Fitting a minibinder to the surface of Pal

A tyrosine sits near the start of a helix in Pal, the bacterial peptidoglycan-associated lipoprotein that is our target. The site runs from that ring along a stretch of mixed hydrophobic and charged residues and into nearby loops.

The target sequence: MKGEELPQKKIPQKVKFVRPEELGEIEKNIFQTIYFDFDKYNLKPNAQKVLDRIGEYLLKNPEKLIIIEGHCDERGTKEYNLVLGEQRALSARKYLVIKGVSPKRIFTVSYGEEKPADPRHCEEAWAKNRRCEFLISKNE

The starting minibinder, of 77 residues: MISEEDKKALRAILRDARPNQLKVAASFALDLMEDDEDDEYSRARLRRAARVGRSILKRIGKGMPAADKVLDRLLER

Predicted starting complex, target first:
Amino acid sequence: MKGEELPQKKIPQKVKFVRPEELGEIEKNIFQTIYFDFDKYNLKPNAQKVLDRIGEYLLKNPEKLIIIEGHCDERGTKEYNLVLGEQRALSARKYLVIKGVSPKRIFTVSYGEEKPADPRHCEEAWAKNRRCEFLISKNE
Amino acid sequence: MISEEDKKALRAILRDARPNQLKVAASFALDLMEDDEDDEYSRARLRRAARVGRSILKRIGKGMPAADKVLDRLLER
């Protein structure tokens, strides 16, 4: 049973979103996870390089939609980390819009600290958790 | 109603506040305000940013009257 959550921006209900690797090796290599420093949401040079390739893909495939999932490590309150995760996803979205992708094709969601990539309580794990991941629409 | 004065106050927080987490909340609120949407989704996200900002201000124990006024307005929406 789900507790009360922030309302989500409406993602098209009839569209299936999948992990990039479900579409193929090309998409897996393009839609790489991007990472952030503690309490930061700025896009580092490597993240910008990944988003450049994602932007090119989305411009070449105008029917595709994307969800950007924002994540944090466990430090801080859960509510703060929901906001930070949102800001990370918005930073990536703004970058893609500047590259020419329509904002109507880019959705964001934040999981805060609640879906860690690595649940250990150490810096190595936290660095893996400070990230954005991507879901891409699959044709129906 | 979000005003230009509210945006100006948030930009001052972004520029001047010492706790990085307060800057994160202010930056998020500003981004939502620039989106120029006034629906329940946008208002709920602004309220969360405001609650986070108020929690941080309470934790540091300092008054920031301009920030408190913006937070009051955001939480009333």

Every structure here is computed, and every verdict on binding is a prediction drawn from a modelled interface, with nothing measured. The binder meets Pal mainly through helices 2 and 3. Each mutant is made from the best design so far, the working design, and compared with it.

Q: In binder helix 3, Arg48 and Arg51 form salt bridges with Pal's Glu79, and Arg48 also lies against Pal's Leu6, Leu82 and Val83. How would R48Y with R51Y change engagement?

A: It weakens predicted engagement, and the mutant has no reliable placement. Tyrosines cannot replace the positive charge facing Glu79, which may explain the loss.

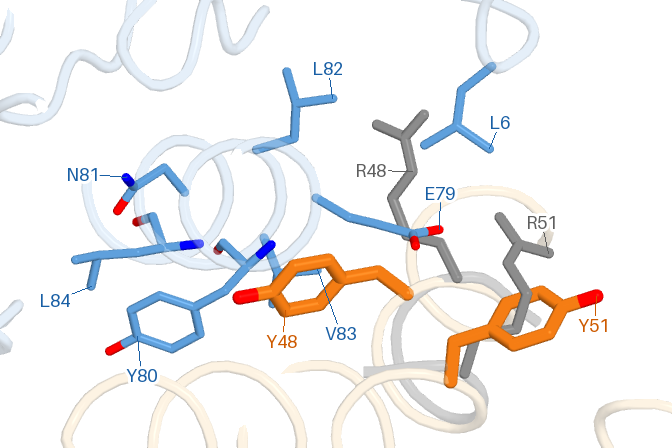
R48Y and R51Y, overlaid on the earlier design's pose near Pal's Leu6, Glu79 and Leu82, with old side chains gray, new ones orange and target residues blue. The close-ups each come from a single predicted structure, whose polar contacts are dashed; only those that persist from model to model count as bonds in the text.

Q: In the same helix, Ala44 rests on Pal's Pro7, and Val52 on Pal's Glu79 and Tyr80. Can A44S with V52I be regarded as beneficial?

A: No, it is predicted to be detrimental. The pose becomes uncertain. A hydroxyl against proline or extra bulk against tyrosine could be responsible.

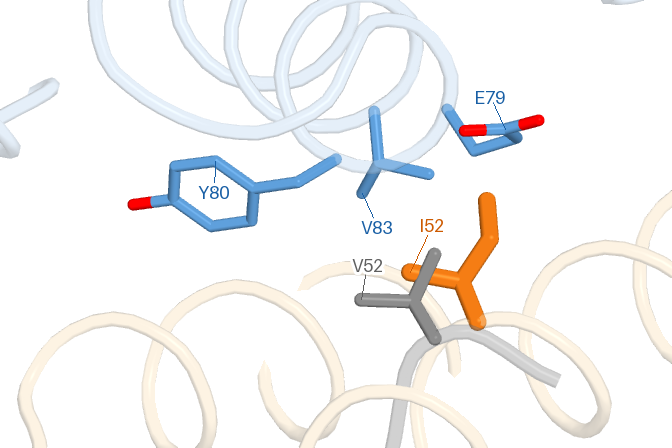
V52I beside Pal's Glu79, Tyr80 and Val83.

Q: Val24, in binder helix 2, nestles among Pal's Tyr41, Tyr80 and Leu84. Would the V24I mutant bind better or worse than the working design?

A: Neither; predicted binding is about the same. Isoleucine keeps those neighbours and reaches Pal's Asp39, so the extra carbon seems to fit without paying off. Valine stays.

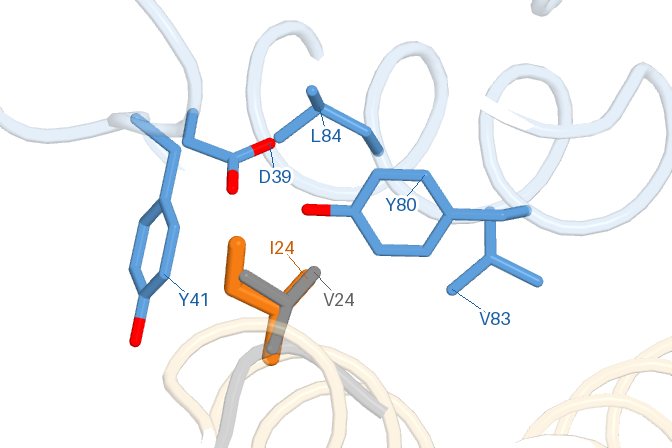
V24I among Pal's Asp39, Tyr41, Tyr80 and Leu84.

Q: Binder Asp31, in helix 2, hydrogen-bonds to Pal's Gln87 and pairs with its Lys94, while binder Glu37, in a loop, pairs with Pal's Lys9. Does the mutant with D31F and E37D bind more tightly?

A: No; modelled binding is weaker, with no dependable pose. Phenylalanine cannot make aspartate's polar contacts, and the shorter acid at 37 may struggle to reach its lysine.

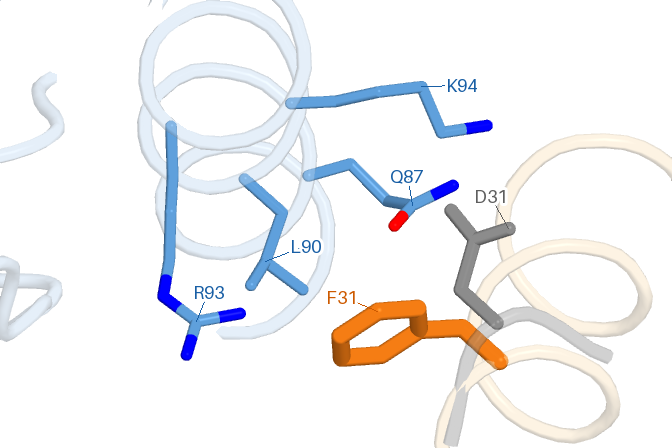
D31F near Pal's Gln87, Leu90, Arg93 and Lys94.

Q: Binder Ala25, in helix 2, only grazes Pal's Val83, which binder Arg48 also touches while pairing with Pal's Glu79. How would binding shift with A25F and R48K?

A: It is expected to weaken, and no convincing pose emerges. Lysine keeps the charge, so the cause may be loss of arginine's broad guanidinium group, or crowding by the new ring.

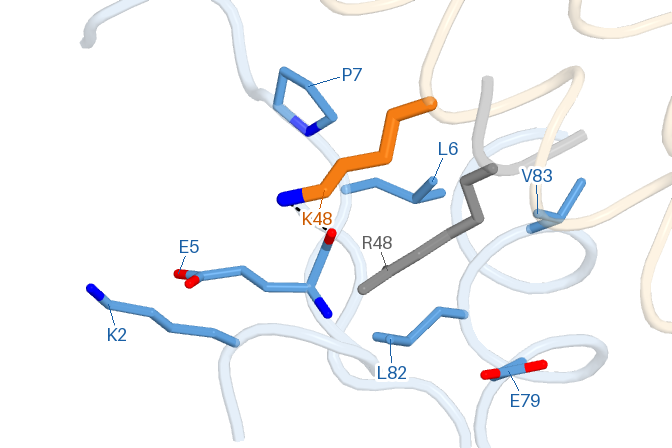
R48K near Pal's Leu6, Glu79, Leu82 and Val83.

Q: In binder helix 2, Gln21 leans on Pal's Tyr80, and Val24 sits between that ring and Pal's Tyr41 and Leu84. Following Q21M and V24H, how does the binder compare?

A: It is predicted to bind worse, and its position is unclear. A polar ring may fit valine's niche poorly, though the methionine could also contribute.

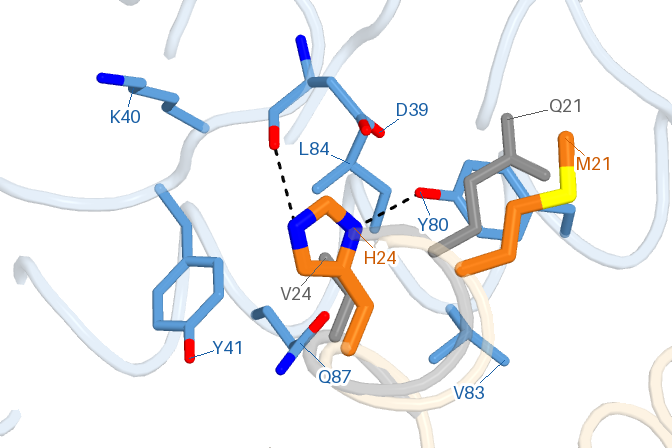
V24H and Q21M near Pal's Tyr41, Tyr80 and Leu84.

Q: Phe28, in binder helix 2, lies across Pal's Val83, Glu86, Gln87 and Leu90. The binder's last residue, Arg77, has no lasting contact. How would F28T with R77Y change engagement?

A: It strengthens predicted engagement, and both substitutions enter the working design. Thr28 keeps the first three neighbours and hydrogen-bonds to Gln87, while binder Leu32 takes over Leu90. Binder Arg45 gains a hydrogen bond to Pal's Thr108, though binder Arg48 loses its salt bridge to Pal's Glu79. Since Tyr77 finds no steady partner, the smaller, polar residue at 28 is the likelier cause, but it is not tested alone.

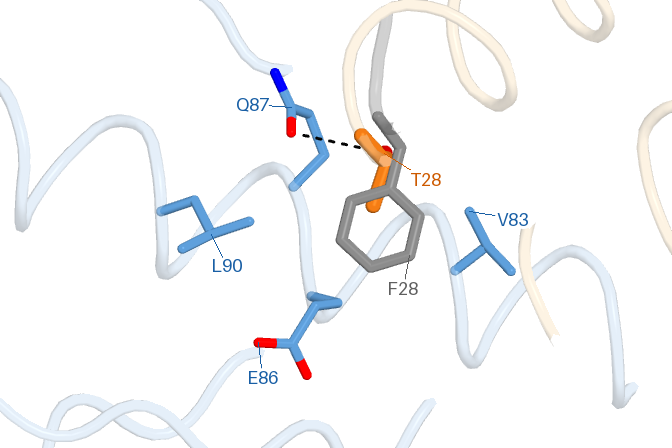
F28T against Pal's Val83, Glu86, Gln87 and Leu90.

Q: Binder Asp35, in helix 2, pairs with Pal's Arg93, and the binder's loop residue Asp39 brushes Pal's Lys10. Can D35E with D39E be regarded as beneficial?

A: No, it is computed to be detrimental. Glu35 keeps the salt bridge, Glu39 has no steady partner, and binder Glu37 switches from Pal's Lys10 to Lys9. The longer acids may disturb the loop's fit despite their unchanged charge.

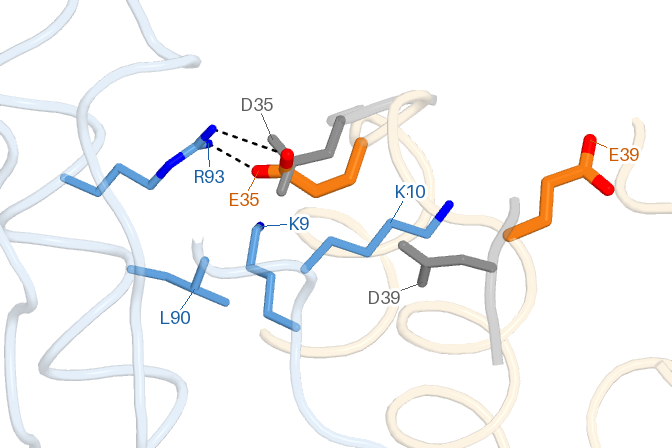
D35E and D39E near Pal's Lys9, Lys10, Leu90 and Arg93.

Q: Take binder Asp35 again, with its salt bridge to Pal's Arg93. Would the D35L mutant bind better or worse?

A: Better, by prediction, and D35L is carried forward. Leucine settles against Pal's Leu90 and Arg93, although binder Thr28 loses its hydrogen bond to Pal's Gln87. Arginine has a hydrocarbon stem, and covering it along with Leu90 is probably worth more here than a charge pair that competes with water.

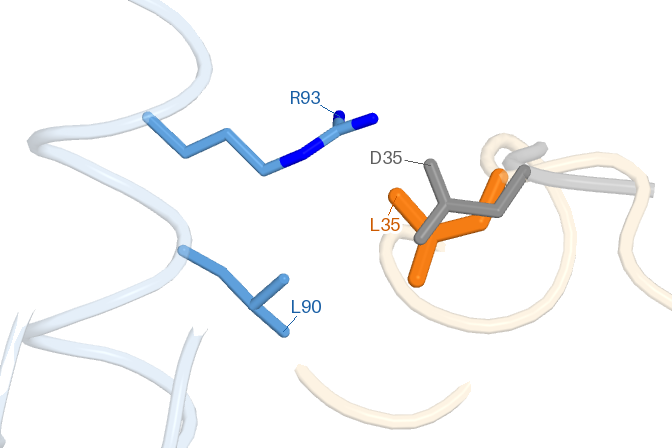
D35L beside Pal's Leu90 and Arg93.

Q: In binder helix 3, Ala44 sits on Pal's Pro7 and Ala49 just reaches Pal's Val83. How would binding shift with A44S and A49R?

A: It is expected to weaken greatly, leaving no trustworthy pose. Arginine may be too large for alanine's place. Yet both mutants containing A44S lose ground, so the serine is also suspect.

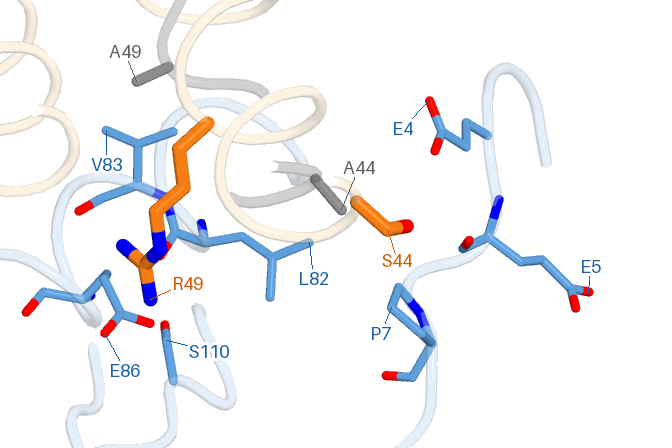
A44S and A49R, overlaid on the earlier design's pose near Pal's Pro7, Val83 and Glu86.

Q: Binder Ser27, in helix 2, hydrogen-bonds to Pal's Tyr41 and Gln87, while Asp72, in binder helix 4, has no stable contact. Does the mutant with S27R and D72R bind more tightly?

A: Yes, modelled binding is tighter, and both substitutions are kept. Arg27 lies along Pal's Tyr41 and Gln87, and binder Thr28 again hydrogen-bonds to Gln87. These gains may outweigh repulsion between Arg27 and Pal's nearby Lys94. Arg72 makes no lasting contact, though a contribution cannot be excluded.

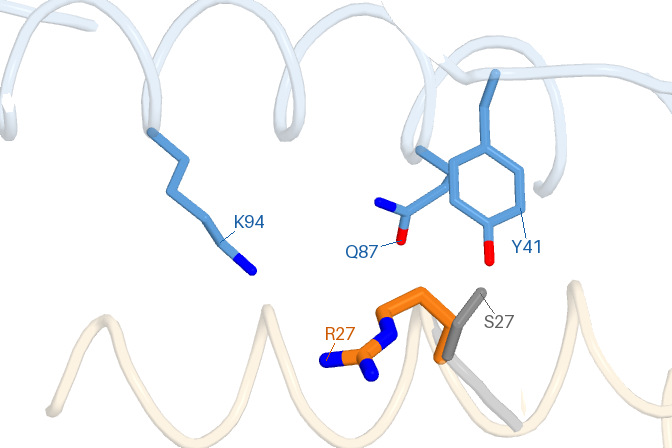
S27R beside Pal's Tyr41, Gln87 and Lys94.

Q: Leu32, in binder helix 2, covers Pal's Leu90. Following L32H, how does the binder compare with the working design?

A: It is predicted to bind worse. Histidine still touches Leu90 and adds a hydrogen bond to Pal's Glu86, but binder Leu35 slips off Pal's Arg93 and binder Arg45 loses its bond to Pal's Thr108. The new hydrogen bond apparently cannot repay the disturbance of a hydrophobic fit.

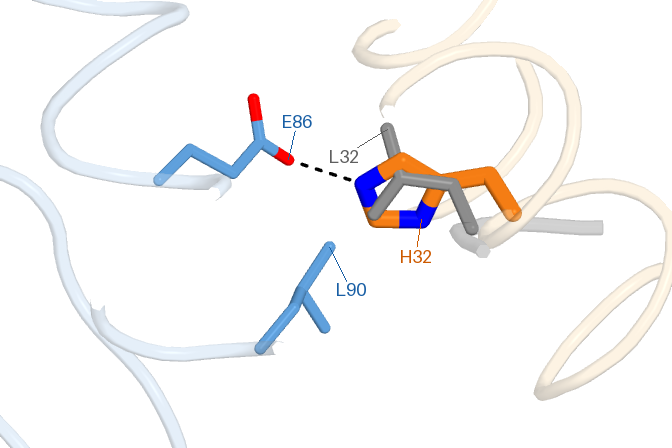
L32H beside Pal's Glu86 and Leu90.

Q: Neither binder Lys8, in helix 1, nor binder Lys62, in a loop, stays in touch with Pal. How would K8R with K62E change engagement?

A: It leaves predicted engagement about the same, and neither is kept. Binder Asn20 gains a hydrogen bond to Pal's Asp39, but both new residues remain outside the interface, which probably explains the indifference.

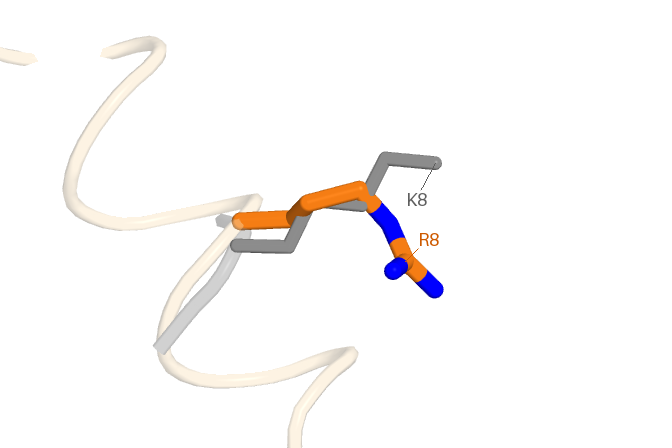
K8R, with no Pal residue near enough to be drawn.

Q: Binder Glu34, in helix 2, skims Pal's Lys94. Binder Arg48 now pairs with Pal's Glu86 and lies against its Leu6, Glu79 and Leu82. Can E34I with R48Y be regarded as beneficial?

A: No, the predicted effect is detrimental. Ile34 finds no steady partner. Tyr48 spreads further, reaching Pal's Met1, Glu5 and Val83, but the salt bridge to Glu86 goes, as does binder Arg51's to Glu79. Wider packing seems a poor exchange for charge pairing on this acidic patch.

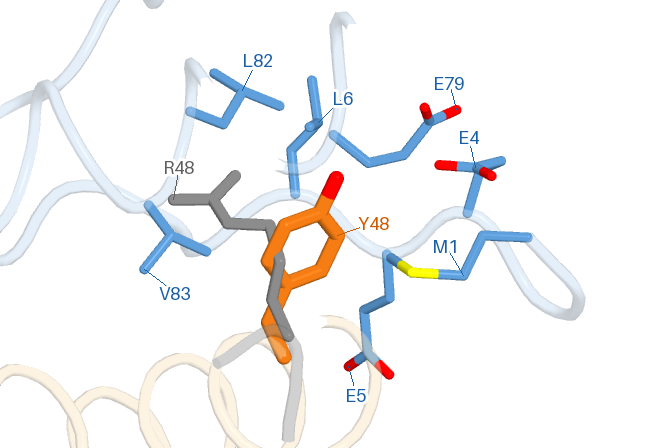
R48Y among Pal's Met1, Glu5, Leu6, Glu79, Leu82 and Val83.

Q: Binder Val24 still touches Pal's Tyr41, Tyr80 and Leu84, while Ser42, in binder helix 3, has no regular contact. Would the mutant with V24T and S42T bind better or worse?

A: Neither; computed binding is comparable, and the working design stands. Thr24 keeps valine's neighbours and hydrogen-bonds to Tyr80, while Thr42 stays off the interface. Threonine is shaped like valine, and its new bond may merely offset the cost of taking a hydroxyl out of water.

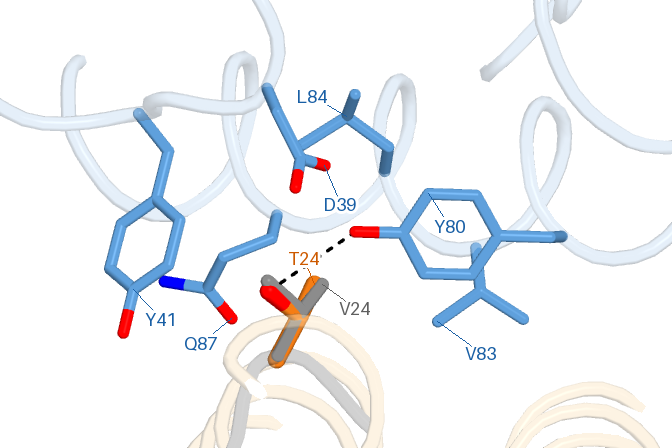
V24T among Pal's Tyr41, Tyr80 and Leu84.

Q: In binder helix 3, Arg45 and Arg48 both pair with Pal's Glu86. The first also hydrogen-bonds to Pal's Thr108, and the second touches Pal's Leu6, Glu79 and Leu82. Does the mutant with R45K and R48V bind more tightly?

A: No; predicted binding is far weaker. Lys45 preserves the links to Glu86 and Thr108, but Val48 scarcely reaches Pal's Glu79 and Val83. This points to lost length and charge at 48, although the substitutions are not separated.

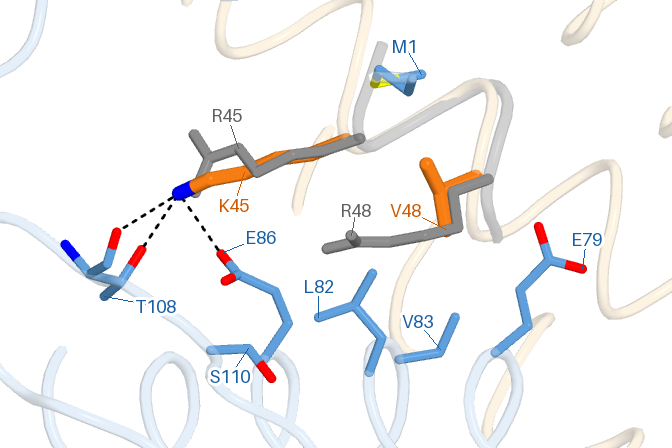
R45K and R48V near Pal's Glu79, Val83, Glu86 and Thr108.

Q: Binder Glu34 lightly touches Pal's Lys94, and the binder's Asp39 now forms a salt bridge with Pal's Lys10. How would binding shift with E34H and D39P?

A: It is expected to weaken. Neither new residue holds a contact, and binder Glu40 leaves Pal's Pro7. Proline removes the charge and may also bend the loop unfavourably.

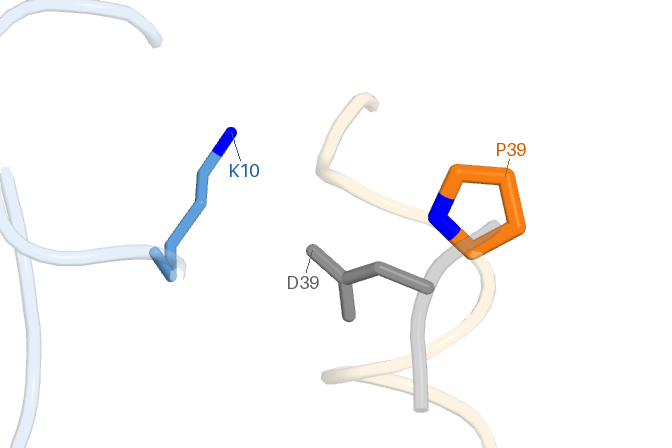
D39P near Pal's Lys10.

The best design overall carries S27R, F28T, D35L, D72R and R77Y. It is predicted to bind far better than the starting design, with a confidently modelled interface.

Its sequence: MISEEDKKALRAILRDARPNQLKVAARTALDLMELDEDDEYSRARLRRAARVGRSILKRIGKGMPAADKVLRRLLEY

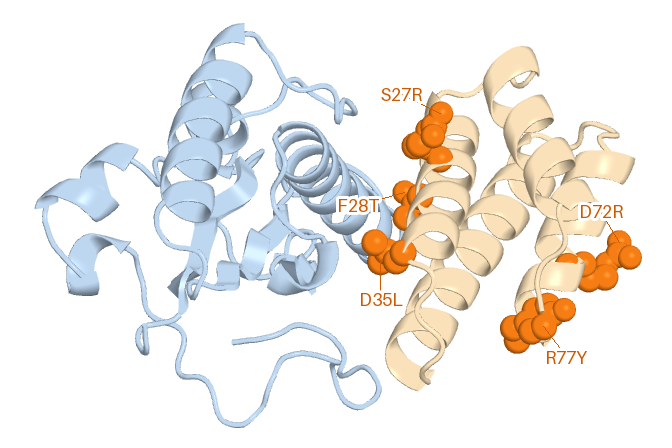
The whole final complex, with Pal pale blue, the binder pale orange and side chains that differ from the start as orange spheres.

What, then, does Pal want from a binder? Along binder helix 2, the predictions favor a compact branched residue at 24, where valine, isoleucine and threonine all fit among Pal's Tyr41, Tyr80 and Leu84. Around Pal's Gln87 they favor a long arginine at binder position 27, a small polar threonine at 28, and an aspartate at 31 that also reaches Pal's Lys94. Leucines at binder positions 32 and 35, covering Pal's Leu90 and Arg93, have the cleanest support, since each position is tested by a single substitution.

In the binder's loop and helix 3, the evidence comes from paired substitutions. The predictions favor keeping Glu37 and Asp39 near Pal's N-terminal lysines, small alanines at 44 and 49, and valine at 52. They also favor positive charge at 45, 48 and 51, facing Pal's Glu79 and Glu86, and above all arginine at 48, since every mutant replacing it fares worse. They argue against histidine at 24 or 32, added bulk beside Pal's Val83, and trading the salt bridges of helix 3 for more packing.